Client: This site mixes greasy leucines and aromatic rings with charged glutamates, lysine and arginine. How can a binder cover the first kind while accommodating the second?

The target is a YezG family immunity protein from Nocardiopsis: MEFSEHEKLIEIGRNLASEAPEDWLRIEVDVFMLAEVSTSSVEVFKEDGSREFFDIPFSASMAFRELREGMHTAEYGTWFSAQYSLEKPGRFKVEYDYDNEPPFPYPLDSERYANDYLKFPRALENIPEWLFGKFEECKRRERERIEDSNQEDQ

The starting design is a 93-residue minibinder: MAKKISKEEAKELLKELLEKLEKIVEENDPEIDPSFTPGVAMLKIVQAAGGDKEALEKLHEAVIKWLQGGEVIEFFKDLLKIVKELAEKYLKQ

The predicted pose of the binder on its target:
């Protein structure tokens, strides 16, 4: 089945709306994603002016992952962060971030970034400096583990 | 993104890269100059390559091999080979 960014964005909106409270007016989703880990937040703005945070529906989460995979190109890679906005009756907007470190709310092993790059590579000139820094950290820790293992055998 | 440098600046960068990489490989010491990290080396080679697709492809393959379990000294050896080829092409025509 061929990938369509637009169709996937529509699918995301449908999955969000189907699980939202009946009185929703606007849904704001932040997604931070790598090959092995993702985190998201869903904020629903209601008719009475209140707002609530929800867990992302599983179907929407899977659709975001499929979106990220389908958007990959050899030149630009794929995005690390997405901001998706849905307004009743069905208008959506999306912004992607290919270049900035995704603000995961917890520390990640640098290996997560290296493994993501191996799955979703991009041209060297499009690797941000912070990302290459993660590669260096990953390889330094790998070497330290090997050296520590050798010392324990002595 | 693409920082253009002059042809003369690229030649000087290639000479610097040769000197630093040869020293690392000859001494078998990837940390002999702590400011010349794998990332710094990679970026300077991209700049010196000036859009040379063959060199950029080989550099990308070296990065992938390094990330897949290669040792950093072997990465620097791969970089030296690439820079020698660039130098042959652009310094001694």
């Amino acid at each position: 089945m061929e990938f369509s960014e637009h169709e996937k964005l529509i699918e995301i909106g449908r999955n969000l709306a189907s699980e939202a409270p009946e009185d929703w007016l606007r849904i704001e989703v932040d997604v931070f994603m790598l090959a092995e880990v993702s985190t998201s937040s869903v904020e629903v703005f209601k008719e009475d002016g209140s707002r609530e945070f929800f867990d992302i529906p599983f179907s929407a989460s899977m659709a975001f992952r499929e979106l990220r995979e389908g958007m990959h190109t050899a030149e630009y890679g794929t995005w690390f962060s997405a901001q998706y906005s849905l307004e009743k009756p069905g208008r959506f907007k999306v912004e992607y971030d290919y270049d900035n470190e995704p603000p995961f709310p917890y520390p990640l092993d640098s290996e997560r970034y290296a493994n993501d790059y191996l799955k979703f590579p991009r041209a060297l000139e499009n690797i941000p400096e912070w990302l290459f820094g993660k590669f260096e950290e990953c390889k330094r820790r790998e070497r330290e583990r090997i050296e520590d293992s050798n010392q324990e055998d002595q | 993104m693409a920082k253009k440098i002059s042809k003369e600046e690229a030649k000087e960068l290639l000479k610097e890269l040769l000197e630093k990489l040869e020293k690392i490989v000859e001494e078998n010491d990837p940390e002999i100059d702590p400011s010349f990290t794998p990332g710094v080396a990679m970026l300077k080679i991209v700049q010196a390559a000036g859009g040379d697709k063959e060199a950029l492809e080989k550099l990308h393959e070296a990065v992938i091999k390094w990330l897949q379990g290669g040792e950093v000294i072997e990465f620097f050896k791969d970089l030296l080979k690439i820079v020698k080829e660039l130098a042959e092409k652009y310094l001694k025509q």

Consultant: We can compare each variant with the current lead, initially that design. All structures here are models, so every effect on binding is a prediction rather than a measurement.

Client: Take E16K with W66Y. The binder's Glu16 has no lasting target contact, while Trp66, on helix 3, lies against the target's Phe132, Phe135, Glu136 and Lys139. Would predicted binding be weaker or stronger?

Consultant: Much weaker, the prediction says. Lys16 also stays clear of the target. Tyr66 keeps only Lys139, through packing and a backbone hydrogen bond, and the binder's Val63 loses Phe132. Reduced aromatic coverage may contribute.

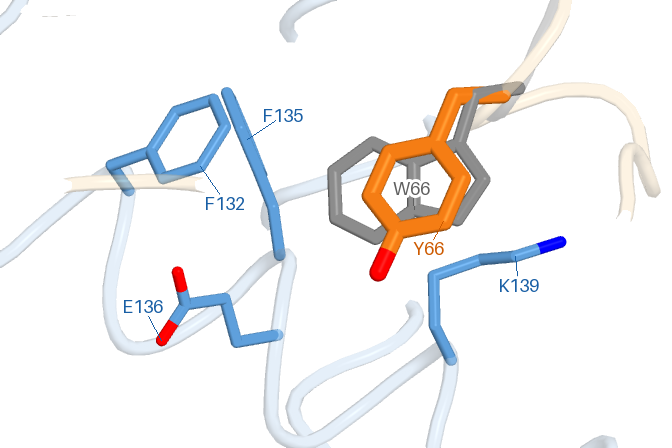
W66Y beside the target's Phe132, Phe135, Glu136 and Lys139, with the old side chain gray, the new one orange and target residues blue. In every panel, a dashed line is a polar contact in that particular model; the text counts only contacts that most of the models share.

Client: T37L and G70I alter binder loops. Thr37 grazes the target's Glu136, and Gly70 makes a backbone hydrogen bond to its Lys139. Is modelled binding worse or better?

Consultant: Predicted to be far worse. Leu37 packs against Glu136, but Ile70 loses the hydrogen bond. A branched side chain may disfavor the backbone shape glycine allows.

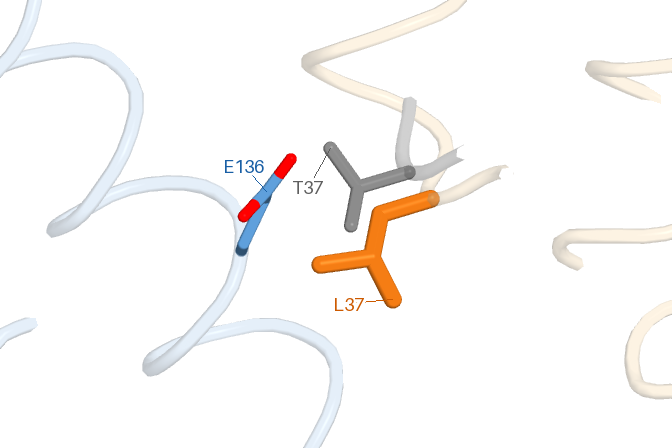
T37L beside the target's Glu136.

Client: Do M1N and L67F leave computed affinity intact? The binder's terminal Met1 brushes the target's Glu125 and Asn126, and Leu67, on helix 3, nestles against Tyr117, Leu118 and Phe135.

Consultant: No, predicted affinity drops sharply. The model finds no reliable binding arrangement, so new contacts cannot be read. Phenylalanine may be too bulky there.

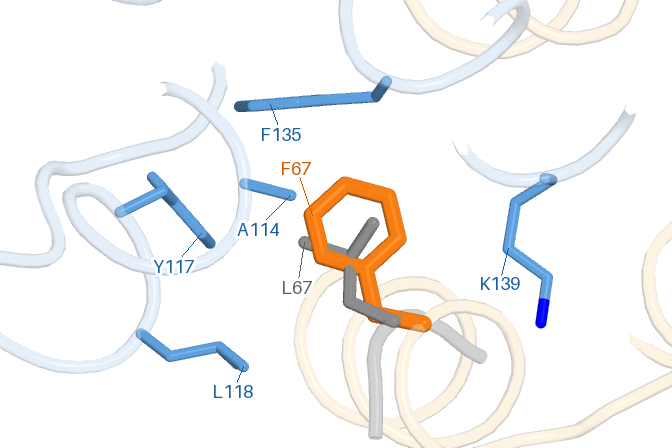
L67F with the target's Tyr117, Leu118 and Phe135.

Client: Give a verdict on V63P with L67F: is predicted binding tighter, looser or the same? Val63 rests on the target's Phe132, one turn from Leu67 and its hydrophobic patch.

Consultant: Much looser in the prediction, again without a dependable placement. Proline tends to disrupt helices, so either substitution could be responsible.

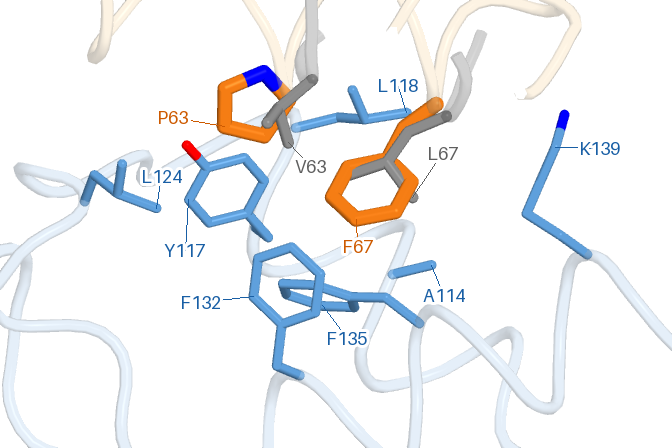
L67F and V63P near the target's Tyr117, Leu118, Phe132 and Phe135.

Client: Is V46T with W66M predicted to bind more weakly or more strongly? Val46, on binder helix 2, meets the target's Leu124, and Trp66 spans Phe132, Phe135, Glu136 and Lys139.

Consultant: Probably neither; the predictions are roughly equal, and the lead stays. Thr46 only skims Leu124, and Met66 keeps just Lys139, as tyrosine did. The binder's His60 gains packing on Tyr117 and its Val72 on Lys139, perhaps compensating. Lost aromatic contacts alone therefore cannot explain the tyrosine result.

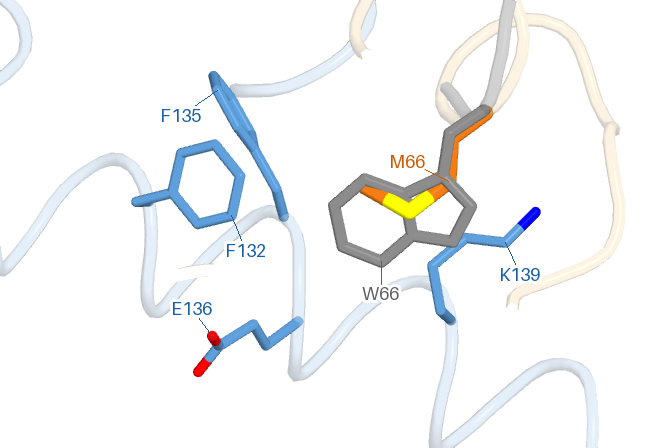
W66M beside the target's Phe132, Phe135, Glu136 and Lys139.

Client: Is computed binding worse or better with E31R and G70S? The binder's loop residue Glu31 forms a salt bridge with the target's Arg143, and Gly70 hydrogen-bonds to Lys139.

Consultant: Worse, by prediction. Ser70 preserves the backbone bond, while Arg31 sets one positive charge near another. Repulsion is the likelier cause, though it is not isolated.

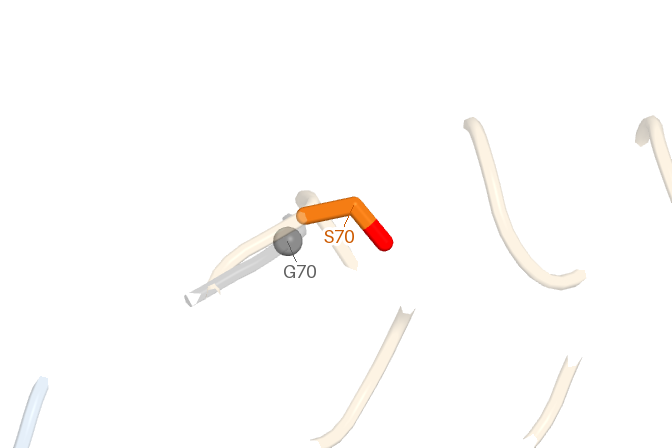
G70S, with no target residue near enough to be drawn.

Client: Do M42W and L56R leave predicted affinity intact? Met42, on helix 2, contacts the target's Leu124 and Phe132; Leu56, on helix 3, hardly reaches Leu124 and Glu125.

Consultant: No, modelled affinity drops. Trp42 adds Ile127, and Arg56 packs against Leu124 and forms a salt bridge with Glu125. The binder's His60 and Val63 gain packing too, so the contacts do not explain the decline.

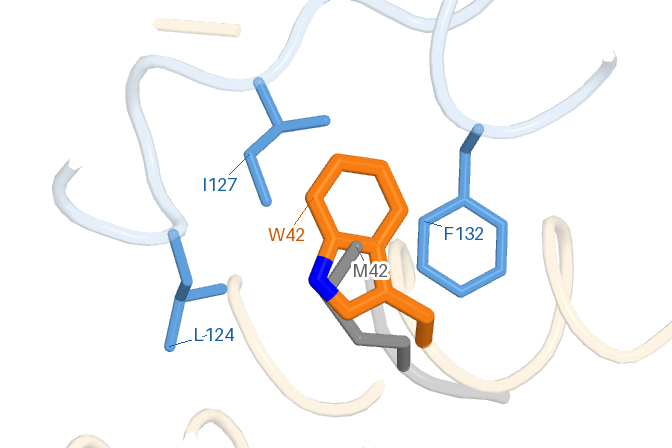
M42W among the target's Leu124, Ile127 and Phe132.

Client: Your verdict on P38G with I64V? Pro38, on helix 2, lightly touches the target's Phe132 and Glu136; Ile64, on helix 3, covers Tyr117 and Leu118.

Consultant: Far looser, as computed. Gly38 just brushes Glu136, and Val64 loses Tyr117, although the binder's His60 now packs there. A shorter side chain and a floppier backbone could both cost something.

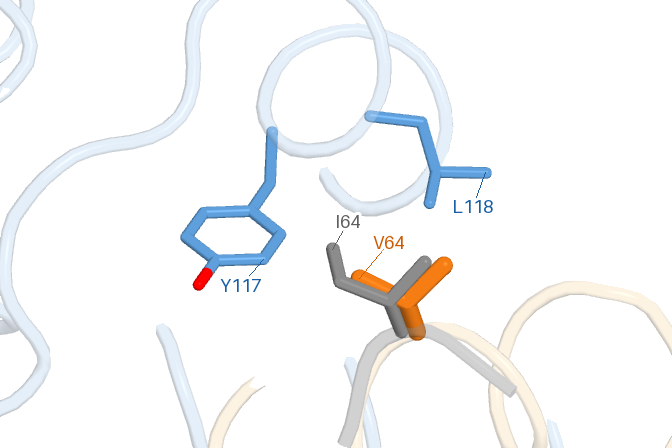
I64V beside the target's Tyr117 and Leu118.

Client: Would W66Y with D78E have weaker or stronger predicted binding? Trp66 has its broad footprint from Phe132 to Lys139, while Asp78, on binder helix 4, makes no consistent contact.

Consultant: Much weaker, the model suggests. Glu78 makes none either, and Tyr66 again holds only Lys139. Two large predicted losses with different noncontacting partners implicate tyrosine. Perhaps its rigid, hydroxyl-tipped ring adapts less well than flexible methionine.

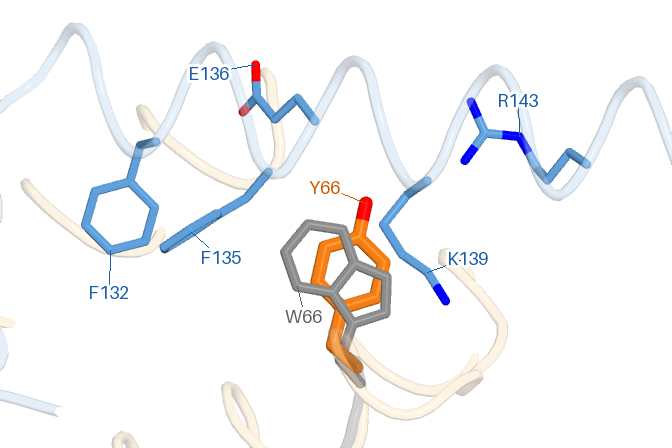
W66Y with the target's Phe132, Phe135, Glu136, Lys139 and Arg143.

Client: Is binding expected to be worse or better with L56K and L59E? On helix 3, Leu56 skims the target's Leu124 and Glu125, and Leu59 presses against Leu124.

Consultant: Worse, in the model. Lys56 pairs with Glu125, and Glu59 still meets Leu124, but the binder's His60 trades Leu124 for Pro121. Placing a carboxylate against leucine may cost more than the salt bridge returns.

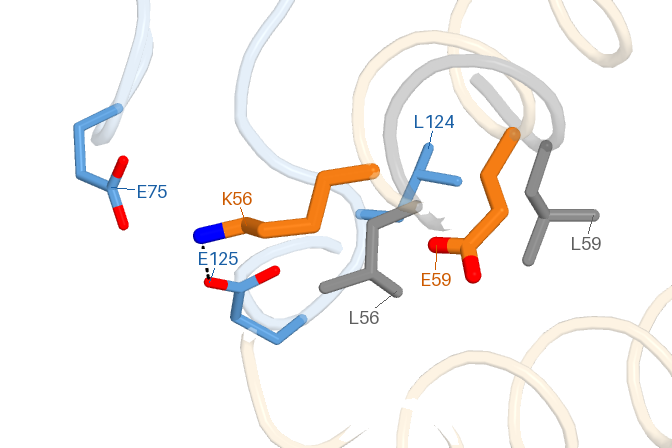
L56K and L59E near the target's Glu75, Leu124 and Glu125.

Client: Do L67F and G69I leave modelled affinity intact? Leu67 sits against the target's Tyr117, Leu118 and Phe135, and Gly69, in the following loop, grazes Lys139 and Glu142.

Consultant: No, expected affinity falls steeply, with no trustworthy binding arrangement. Every pairing with Phe67 has behaved this way, suggesting the ring does not fit, although it never appears alone.

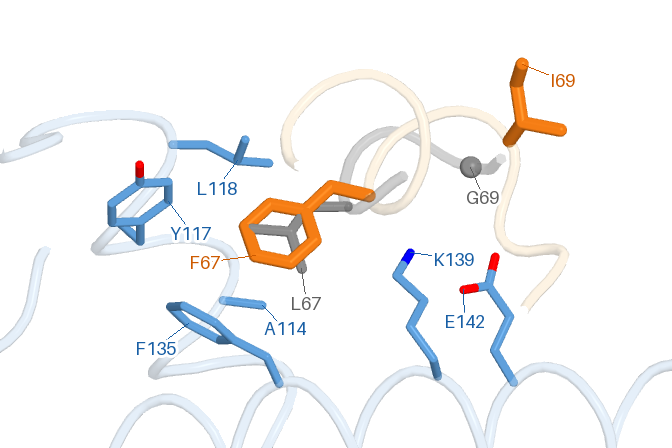
L67F and G69I near the target's Tyr117, Leu118, Phe135, Lys139 and Glu142.

Client: Is computed binding tighter, looser or the same with L59V and Q68E? On helix 3, Leu59 contacts the target's Leu124, and Gln68 its Leu118.

Consultant: Tighter, by prediction, and this becomes the current lead. Val59 and Glu68 keep the same partners, so contacts offer no clear explanation. Valine does preserve the nonpolar character that Glu59 removed, but either substitution could supply the gain.

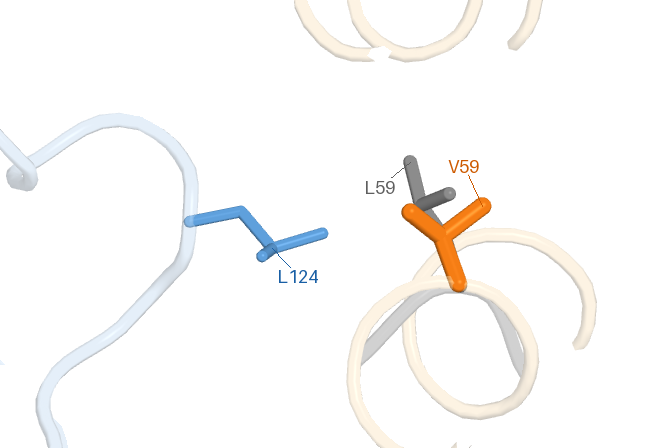
L59V beside the target's Leu124.

Client: Would adding E31Y and M42R make predicted binding weaker or stronger? In this lead, Glu31 has no persistent contact, and Met42 lies on the target's Leu124 and Phe132.

Consultant: Stronger, as modelled, and both carry forward. Tyr31 packs against Arg143. Arg42 retains methionine's packing and hydrogen-bonds to the backbone of Leu124 and Ile127, while the binder's Leu43 gains Glu129. Arginine plausibly suits a spot where greasy side chains adjoin available backbone oxygens, though tyrosine may share the credit.

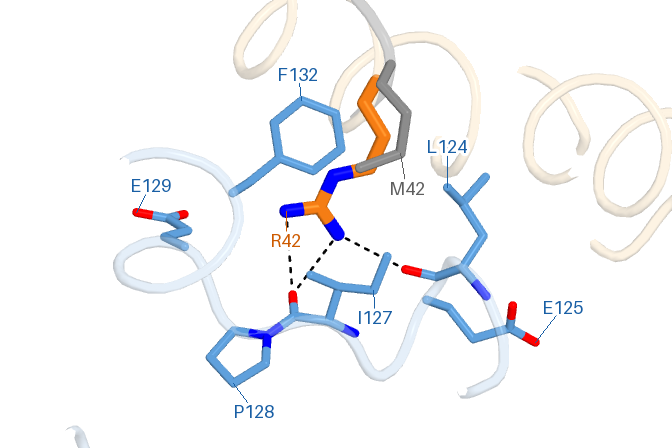
M42R among the target's Leu124, Ile127, Glu129 and Phe132.

Client: Is modelled binding worse or better with L43N and H60R? Leu43, on helix 2, touches the target's Glu129. His60, on helix 3, packs against Tyr117 and Leu124 and hydrogen-bonds to Tyr117 and the Arg122 backbone.

Consultant: Predicted to be better, making this the current lead. Asn43 adds a hydrogen bond to Glu129, while Arg60 exchanges histidine's contacts for packing on Ala123. Elsewhere, the binder's Lys53 gains a salt bridge with Glu75, Val46 reaches Glu125, and Val63 reaches Phe135. A polar partner for Glu129 and a slight resettling may outweigh the losses.

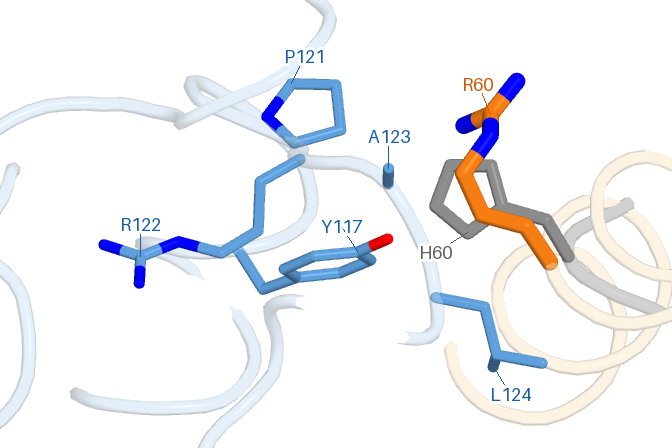
H60R near the target's Tyr117, Arg122, Ala123 and Leu124.

Client: Do P38E and L67K leave expected affinity intact? Pro38 now rests on the target's Glu136, and Leu67 on Leu118, Phe135 and Lys139.

Consultant: No, predicted affinity drops heavily, and the binder has no convincing placement. Both substitutions risk putting like charges together, and lysine would also intrude on a hydrophobic patch. Neither is kept.

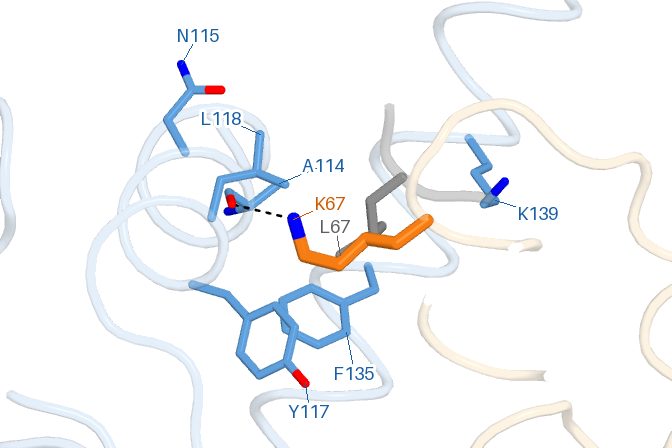
L67K near the target's Tyr117, Leu118, Phe135 and Lys139.

Client: Which design is best overall?

Consultant: The one carrying E31Y, M42R, L43N, L59V, H60R and Q68E. Its predicted binding is far better than the start's, with a confidently modelled interface.

Its sequence is: MAKKISKEEAKELLKELLEKLEKIVEENDPYIDPSFTPGVARNKIVQAAGGDKEALEKVREAVIKWLEGGEVIEFFKDLLKIVKELAEKYLKQ

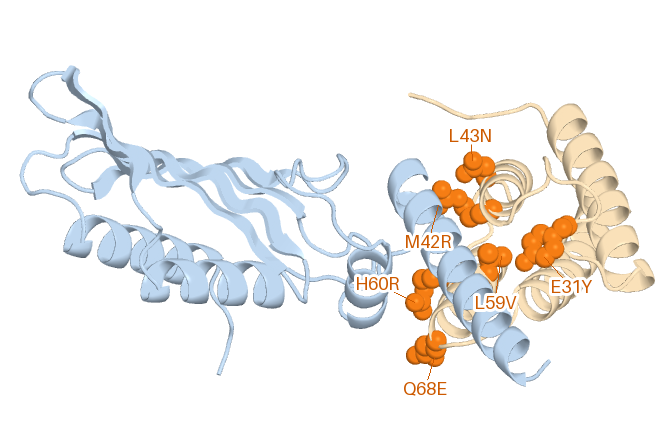
The whole final complex, with the target pale blue, the binder pale orange and side chains that differ from the start as orange spheres.

Client: What does this target want from a binder?

Consultant: The predictions favor a closely fitted nonpolar center. Binder helix 3 supplies Val59 against the target's Leu124, Val63 against Phe132 and Phe135, Ile64 against Tyr117 and Leu118, and Leu67 against Leu118 and Phe135. Trp66 spans Phe132 to Lys139, though methionine appears tolerated in one pairing.

Around that center, they favor polar complements: Arg42 for the target's loop backbone, Asn43 for Glu129, Lys53 for Glu75 and Glu125, and Tyr31 for Arg143. The backbones of binder Gly39 and Gly70 bond to Glu136 and Lys139.

They disfavor variants with phenylalanine or lysine at binder position 67, tyrosine at 66, glutamate at 59, arginine at 31, isoleucine at 70, or a replacement for Pro38. Every substitution came paired, so individual effects remain inferences, and extra contacts alone do not guarantee better predicted binding.